Scientist: The target is the MIP18 family-like domain-containing protein, from bacteria, and the binder is a nanobody. The site poses a mixed problem: a strand studded with glutamates and phenylalanines runs beside a helix that carries oily, acidic and basic residues. A binder has to answer charge and grease side by side. Here are the two chains, each numbered straight along its sequence rather than by an antibody scheme.

Target sequence: MTREEVYQAIEKVEHPEIAATLVELGMILDISVQGQTATVAMALPTLGIPEMVQVALSDSLRQPIENLGLKMEVEFFEMTDQAKNNFFQMAQARWKGSI

Starting nanobody: QVQLVESGGGSVQAGGSLRLSCVASGDISNINGMGWFRQAPGKEREGVAALNTRSGSTYYADSVKGRFTVSLDNAKNTVYLQMNSLKPEDTALYYCAAEVLLSATPKRIRVRVYWGQGTQVTVSA

Modelled complex:
Amino acid sequence: MTREEVYQAIEKVEHPEIAATLVELGMILDISVQGQTATVAMALPTLGIPEMVQVALSDSLRQPIENLGLKMEVEFFEMTDQAKNNFFQMAQARWKGSI
Amino acid sequence: QVQLVESGGGSVQAGGSLRLSCVASGDISNINGMGWFRQAPGKEREGVAALNTRSGSTYYADSVKGRFTVSLDNAKNTVYLQMNSLKPEDTALYYCAAEVLLSATPKRIRVRVYWGQGTQVTVSA
Repeated sequence: MTREEVYQAIEKVEHPEIAATLVELGMILDISVQGQTATVAMALPTLGIPEMVQVALSDSLRQPIENLGLKMEVEFFEMTDQAKNNFFQMAQARWKGSI
Repeated sequence: QVQLVESGGGSVQAGGSLRLSCVASGDISNINGMGWFRQAPGKEREGVAALNTRSGSTYYADSVKGRFTVSLDNAKNTVYLQMNSLKPEDTALYYCAAEVLLSATPKRIRVRVYWGQGTQVTVSA
């Protein structure tokens, strides 16, 4: 499996609570594949988010990546200030609400 | 490797209670969070309740606040979900999840998430 094949598998995955893809939100920084493991580098507005949110974000990518026969690992990075501003503008405009 | 085994699911009438258990085993020393997710037929998996295993801080979905309580027994590496005042809408397959910290710096954390097989909860009217 190549980096591009993993990207194609996840590029349309939406945020659980925002009507936008993780790519549109600037949350996917990089993908690497070594052996049978795909590592996704994700950017977050803060690294102090609750563990449940971290788990939910990784779960959104899990099925597409596992369907390629790969294990998934995730690295989280804090967004730059510019990326945070773009993220919050999109999140506010596209919030899915309580369903 | 971390293995998670859920138990305590079953059938109950609306207004009843159930307690779910999830036992973690294997390389469990770096678990930094444990919690419960659920998936009803035709719906996406959603978070229900979780806790930070070091600080004890808890999180609950709005739909279960005041009815469900998550707790941890560190000596047994077991997380519980006490579910009171159950409603038919709580019917779902309930999964335990554990977040294992692989590495952390001030700007970067690396984690892996493990899932149990799920335990069925059915609430009849």

Colleague: One caution first. The structures, and every effect on binding we discuss, come from computer prediction; nothing here has been measured at the bench. The starting nanobody is our first template, and a candidate replaces it only if it is predicted to bind better.

Scientist: Start in CDR3. Would threonine in place of Arg108 leave the binder binding the target any differently from the template?

Colleague: Yes, more weakly, by prediction, so the template stays. The binder's Arg108 forms a salt bridge with the target's Glu75 and rests against Phe77. Threonine is short and uncharged, so it probably cannot replace that ionic contact. The model finds no trustworthy placement for it.

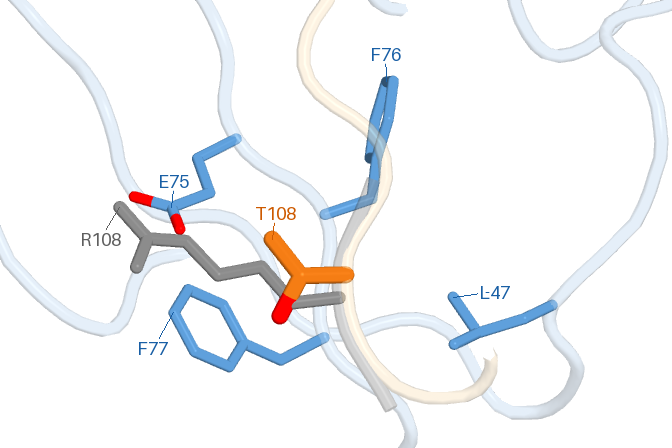
Threonine in place of the binder's Arg108, old side chain gray and new one orange, near the target's Leu47, Glu75, Phe76 and Phe77 in blue. The close-ups each come from a single predicted structure, whose polar contacts are dashed; the text counts only contacts that most of the models share.

Scientist: Now CDR2. What verdict would you give glycine in place of Asn52 for binding the target?

Colleague: Unfavourable; predicted binding goes down, and the template is unchanged. Asn52 of the binder hydrogen-bonds to the target's Glu51 and sits against it. Glycine has no side chain to offer, which likely costs that polar contact. Again the modelled pose is too uncertain to show what takes over.

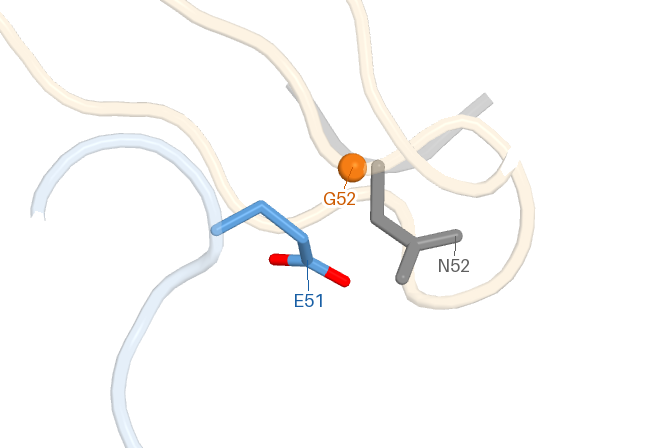
Glycine in place of the binder's Asn52, with the target's Glu51.

Scientist: Back to CDR3. Does tyrosine in place of Glu99 sacrifice binding strength?

Colleague: Yes, a great deal of it is sacrificed in the prediction, and the edit is dropped. In the template, Glu99 lies against Gln54 and Val55 on the target's helix. Tyrosine swaps a charged chain for an aromatic ring, but its position is not reliably modelled, so the contacts don't tell us why it does so badly.

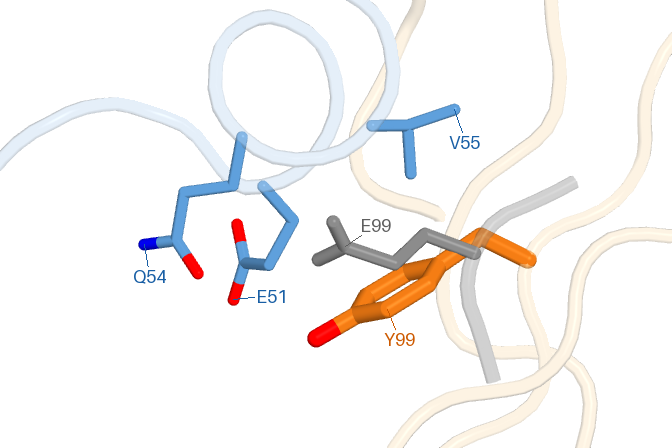
Tyrosine in place of the binder's Glu99, with the target's Glu51, Gln54 and Val55.

Scientist: Is the variant with aspartate in place of Arg110, also in CDR3, worth synthesizing if my goal is tighter binding?

Colleague: No, it probably binds much worse, going by the prediction, and the template holds. Arg110 pairs with the target's Glu73 and packs along Glu75. Aspartate reverses the charge, so repulsion from those two glutamates is the likely reason. No dependable pose emerges for the new side chain.

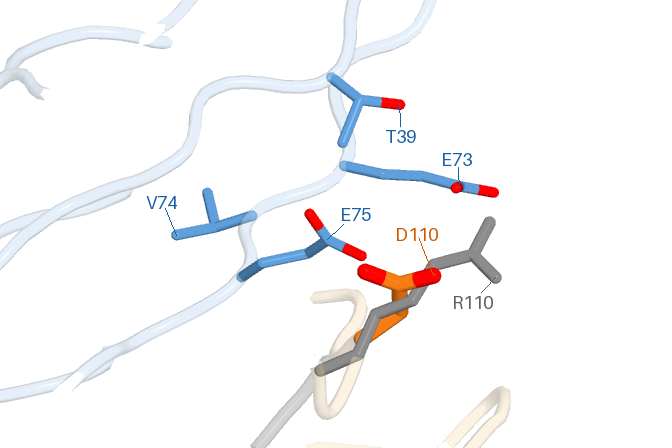
Aspartate in place of the binder's Arg110, laid onto the earlier design's pose, with the target's Thr39, Glu73, Val74 and Glu75.

Scientist: Take three edits together: threonine in place of Tyr59 in CDR2, and in CDR3 phenylalanine in place of Ile109 and aspartate in place of Val111. Will they let the binder engage the target more strongly?

Colleague: No, far less strongly, in the model's estimate; none is kept. Tyr59 packs on the target's Met52. Ile109 and Val111 both pack on Phe76, and their backbones hydrogen-bond with the backbones of Phe76 and Val74. An acid at 111 looks ill-suited to this glutamate-rich strand, but the candidate cannot show which edit does the damage, and none of the three is placed with confidence.

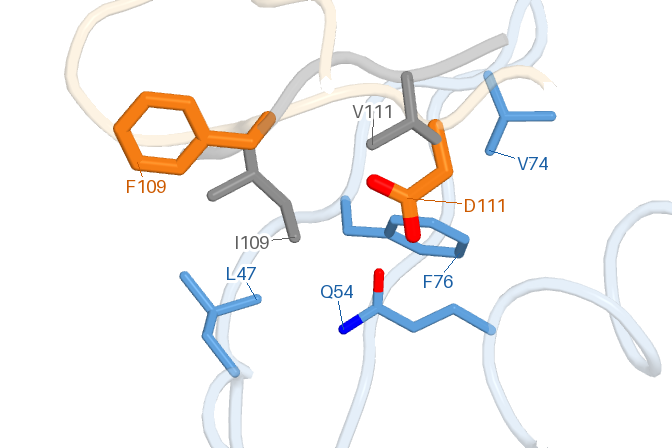
Phenylalanine in place of the binder's Ile109 and aspartate in place of its Val111, laid onto the earlier design's pose, with the target's Leu47, Gln54, Val74 and Phe76.

Scientist: Another trio: phenylalanine in place of Tyr59, and methionine in place of both Ala97 and Lys107 in CDR3. Would it leave the binder binding any differently from the template?

Colleague: Yes, much more weakly, as predicted, and the template survives. Tyr59 packs on the target's Met52, while Ala97 only grazes Val55 and Lys107 makes light contact with Leu47, Phe76, Phe77 and Glu78. Those modest contacts don't explain so large a drop, the new ones can't be read, and no single edit can be blamed.

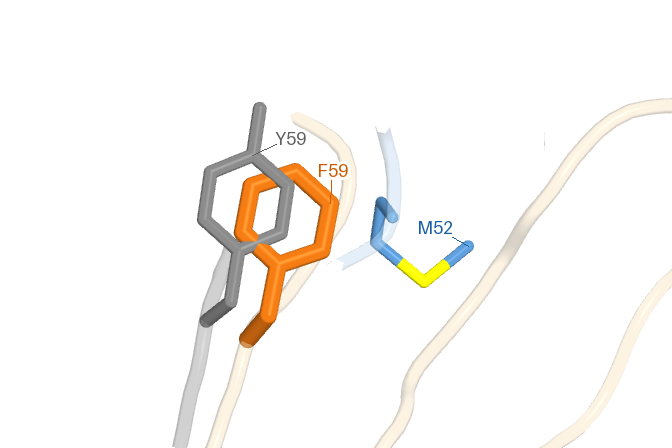
Phenylalanine in place of the binder's Tyr59, with the target's Met52.

Scientist: On to CDR1. What verdict would you give tyrosine in place of Asn32 for binding the target?

Colleague: Unfavourable; predicted binding goes down sharply, and the edit is set aside. Asn32 has only a slight contact with the target's Glu51, so little is there to lose. Perhaps the much bulkier tyrosine crowds its surroundings, though without a settled pose that remains a guess.

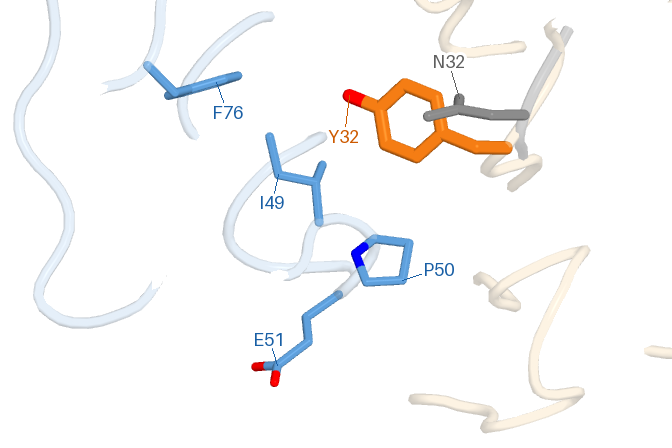
Tyrosine in place of the binder's Asn32, with the target's Ile49, Pro50, Glu51 and Phe76.

Scientist: Return to position 99. Does arginine in place of Glu99 sacrifice binding strength?

Colleague: No, strength improves in the prediction, and this candidate becomes the template. The old glutamate packs on the target's Gln54 and Val55. Arginine keeps Val55, adds a hydrogen bond to Gln54 and lies against Glu51. A positive side chain beside that acid is plausibly the better match.

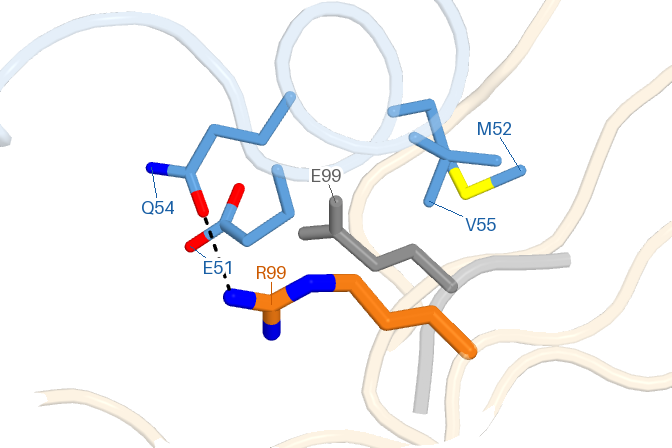
Arginine in place of the binder's Glu99, with the target's Glu51, Met52, Gln54 and Val55.

Scientist: With Arg99 in place, is the variant with phenylalanine for Gly33, in CDR1, worth synthesizing if my goal is tighter binding?

Colleague: Yes, likely worth it: predicted binding improves, and Phe33 joins the template. Gly33 makes only a marginal contact with the target's Met52. Phenylalanine packs on Glu51, Met52 and Val55, so added greasy surface probably helps. Nearby, the binder's Phe37 and Tyr59 now reach Met52, though Ala50 gives up its own contact there.

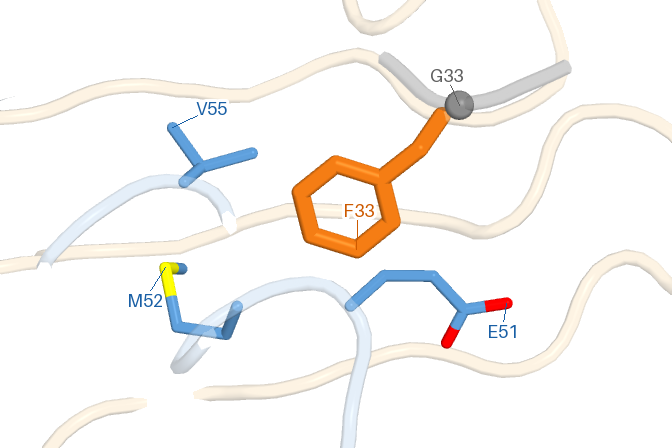
Phenylalanine in place of the binder's Gly33, with the target's Glu51, Met52 and Val55.

Scientist: Next, aspartate in place of Asn32, glycine in place of Arg54 in CDR2, and phenylalanine in place of Tyr59. Will this set let the binder engage the target more strongly?

Colleague: No, less strongly, by prediction, and the template stays put. Positions 32 and 54 have no steady contact with the target before or after. Phe59 still packs on Met52, just as Tyr59 does. The listed contacts therefore don't account for the loss, and it can't be assigned to one edit.

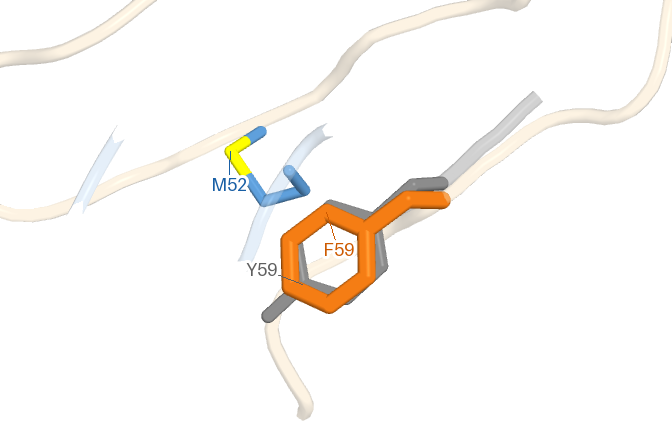
Phenylalanine in place of the binder's Tyr59, with the target's Met52.

Scientist: Would glutamate in place of Val113, late in CDR3, leave the binder binding any differently from the template?

Colleague: No, essentially no differently, according to the model, so it isn't adopted. Val113 packs on the target's Val55 and Ser58. Glutamate stays against Val55, hydrogen-bonds to Ser58 and forms a salt bridge with Arg62. Elsewhere, the binder's Arg45 loses its packing on Asp59 and Arg99 shifts from Glu51 to Gln54. Perhaps those losses offset the new ionic contact.

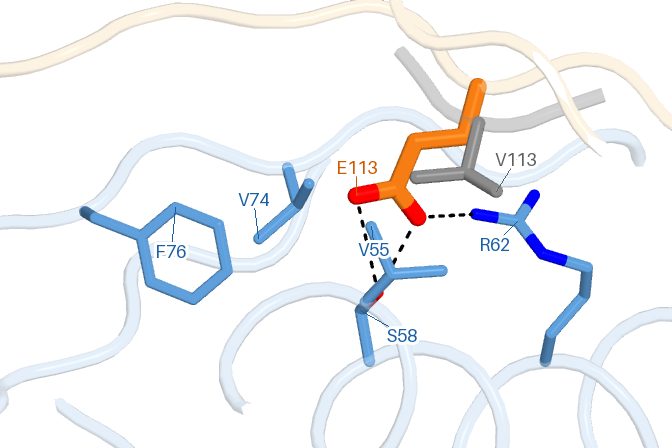
Glutamate in place of the binder's Val113, with the target's Val55, Ser58, Arg62, Val74 and Phe76.

Scientist: Three more in CDR3: lysine in place of Arg99, proline in place of Lys107, and histidine in place of Arg112. What verdict would you give them for binding the target?

Colleague: Unfavourable; predicted binding falls a long way, and the template is retained. Lys99 keeps the hydrogen bond to Gln54 and gains a salt bridge with Glu51. But proline loses the backbone hydrogen bond that Lys107 shares with Glu78, and histidine packs on Glu73 without Arg112's salt bridge. Those two losses are plausible causes, though their shares can't be separated.

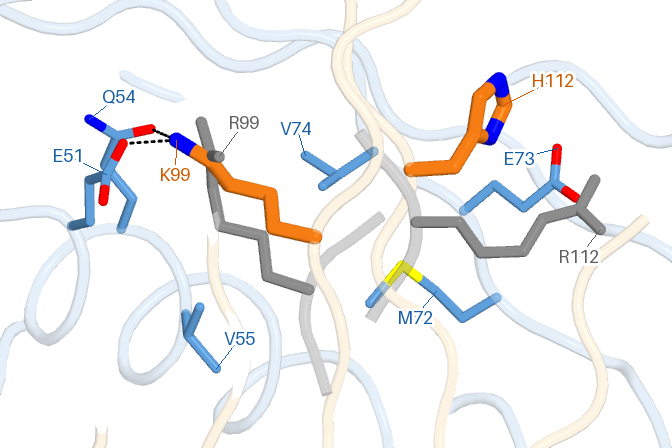
Lysine in place of the binder's Arg99 and histidine in place of its Arg112, with the target's Glu51, Gln54, Val55, Met72, Glu73 and Val74.

Scientist: Try aspartate in place of Ser55 in CDR2, leucine in place of Ile109, and glutamate in place of Val113. Does this combination sacrifice binding strength?

Colleague: No, strength improves in the prediction, and all three edits enter the template. Position 55 has no steady contact with the target either way. Leu109 keeps Ile109's packing on Leu47 and its backbone hydrogen bond with Phe76. Glu113 again reaches Ser58 and Arg62, an apt charge pairing, yet alone it looks neutral. The source of the gain within the set stays open.

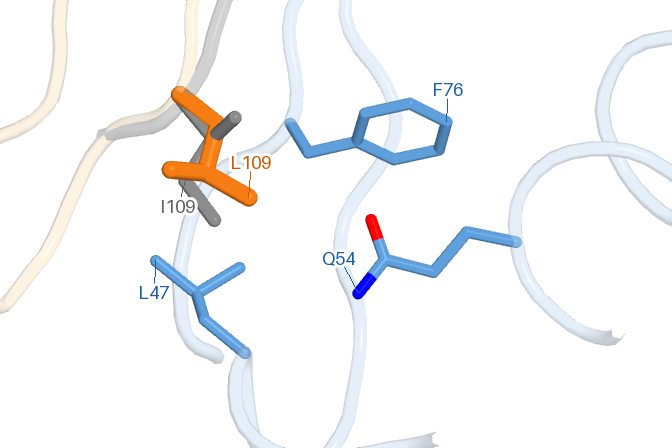
Leucine in place of the binder's Ile109, with the target's Leu47, Gln54 and Phe76.

Scientist: From that template, consider aspartate in place of Asn32, leucine in place of Met34 in CDR1, and glycine in place of Lys107. Is the variant worth synthesizing if my goal is tighter binding?

Colleague: Probably not; predicted binding looks unchanged, and the template remains. Asp32 brings a negative charge near the target's Glu51, which is hardly ideal, while position 34 has no steady contact. Gly107 loses the side chain's packing on Glu78 but keeps the backbone hydrogen bond there, which may be why so little is lost.

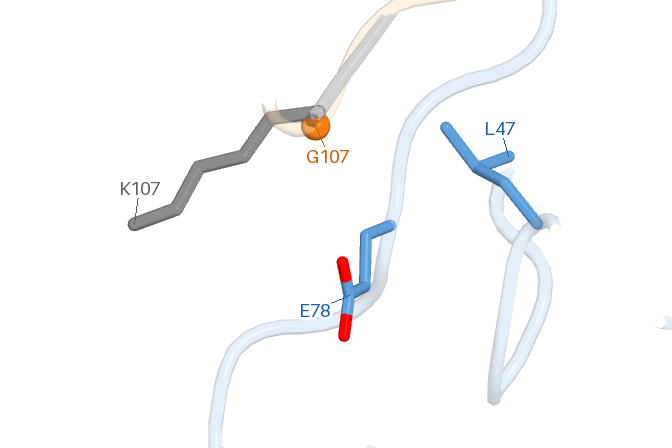
Glycine in place of the binder's Lys107, with the target's Leu47 and Glu78.

Scientist: Will isoleucine in place of Ala50 in CDR2, isoleucine in place of Arg108, and aspartate in place of Glu113 let the binder engage the target more strongly?

Colleague: No, far less strongly, as modelled, and nothing carries forward. Ala50 packs on the target's Met52, Arg108 pairs with Glu75, and Glu113 binds Ser58 and Arg62. Isoleucine at 108 cannot form a salt bridge, a likely contributor given the earlier threonine result. The other two edits may matter as well, and the prediction offers no reliable pose to judge them by.

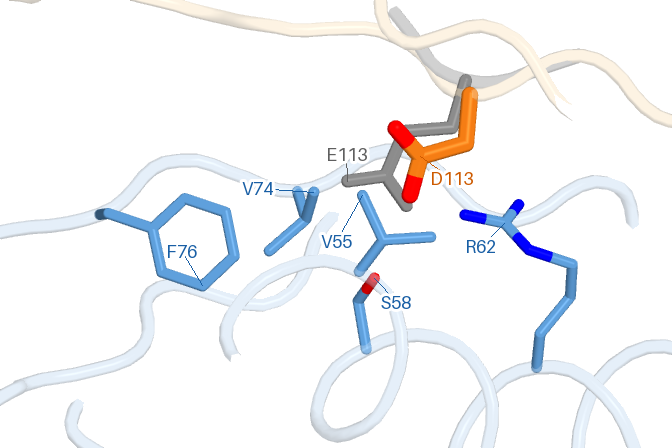
Aspartate in place of the binder's Glu113, laid onto the earlier design's pose, with the target's Val55, Ser58, Arg62, Val74 and Phe76.

Scientist: Isolate one, then. Would glycine in place of Lys107, by itself, leave the binder binding any differently from the template?

Colleague: No, essentially no differently, by prediction, so Lys107 stays. Its side chain packs on the target's Glu78, and glycine gives that up. The backbone hydrogen bond with Glu78 persists, which suggests that the backbone matters more here than the side chain.

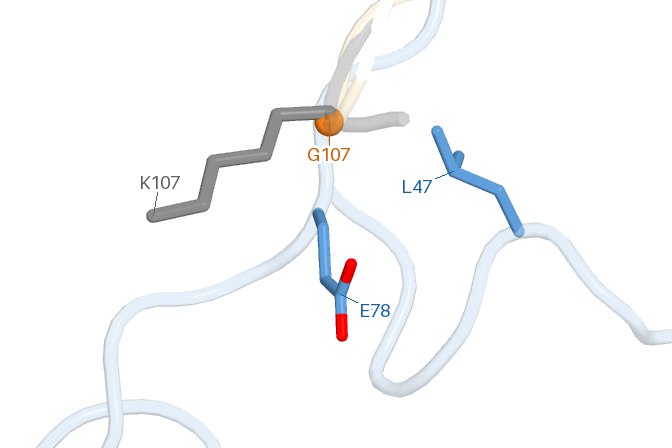
Glycine in place of the binder's Lys107, with the target's Leu47 and Glu78.

Scientist: So which design stands as the overall best?

Colleague: The template that carries Phe33, Asp55, Arg99, Leu109 and Glu113. It is predicted to bind far better than the starting nanobody, and its modelled interface is confident.

Best design: QVQLVESGGGSVQAGGSLRLSCVASGDISNINFMGWFRQAPGKEREGVAALNTRDGSTYYADSVKGRFTVSLDNAKNTVYLQMNSLKPEDTALYYCAARVLLSATPKRLRVREYWGQGTQVTVSA

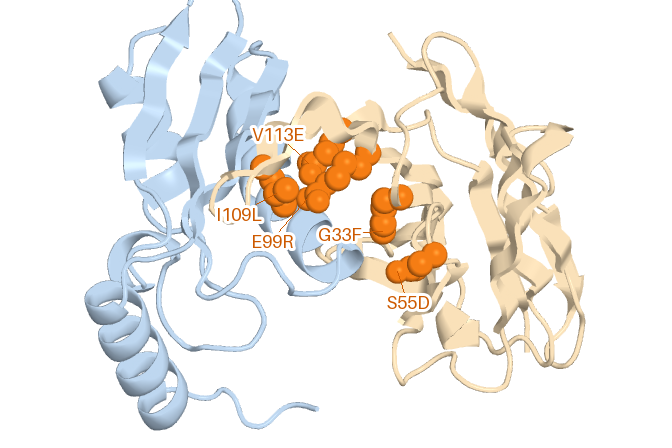
The whole final complex, target in pale blue and binder in pale orange, with the side chains that differ from the start as orange spheres.

Scientist: What does this target want from a binder, then?

Colleague: Toward the acidic strand, the predictions favor arginine at binder positions 108, 110 and 112, facing Glu73 and Glu75. Losing the charge at 108 or reversing it at 110 looks costly; histidine at 112 appears only in a losing set. Positions 107 and 109 contribute backbone hydrogen bonds. Glycine is tolerated at 107, while proline there is suspect but never tested alone. At 109, leucine serves in the best design.

Toward the helix, they favor an aromatic at 33 against Met52 and Val55, asparagine at 52 for Glu51, and arginine at 99 for Gln54. Tyrosine at 99 or 32 is best avoided. Glutamate at 113 suits Ser58 and Arg62, although its benefit shows only in company. Tyr59 is worth keeping, since its replacements appear only in losing sets, but its own share is unproven.

In short, the predictions favor matching charge to charge, putting grease on Met52, and protecting the backbone pairing along the strand.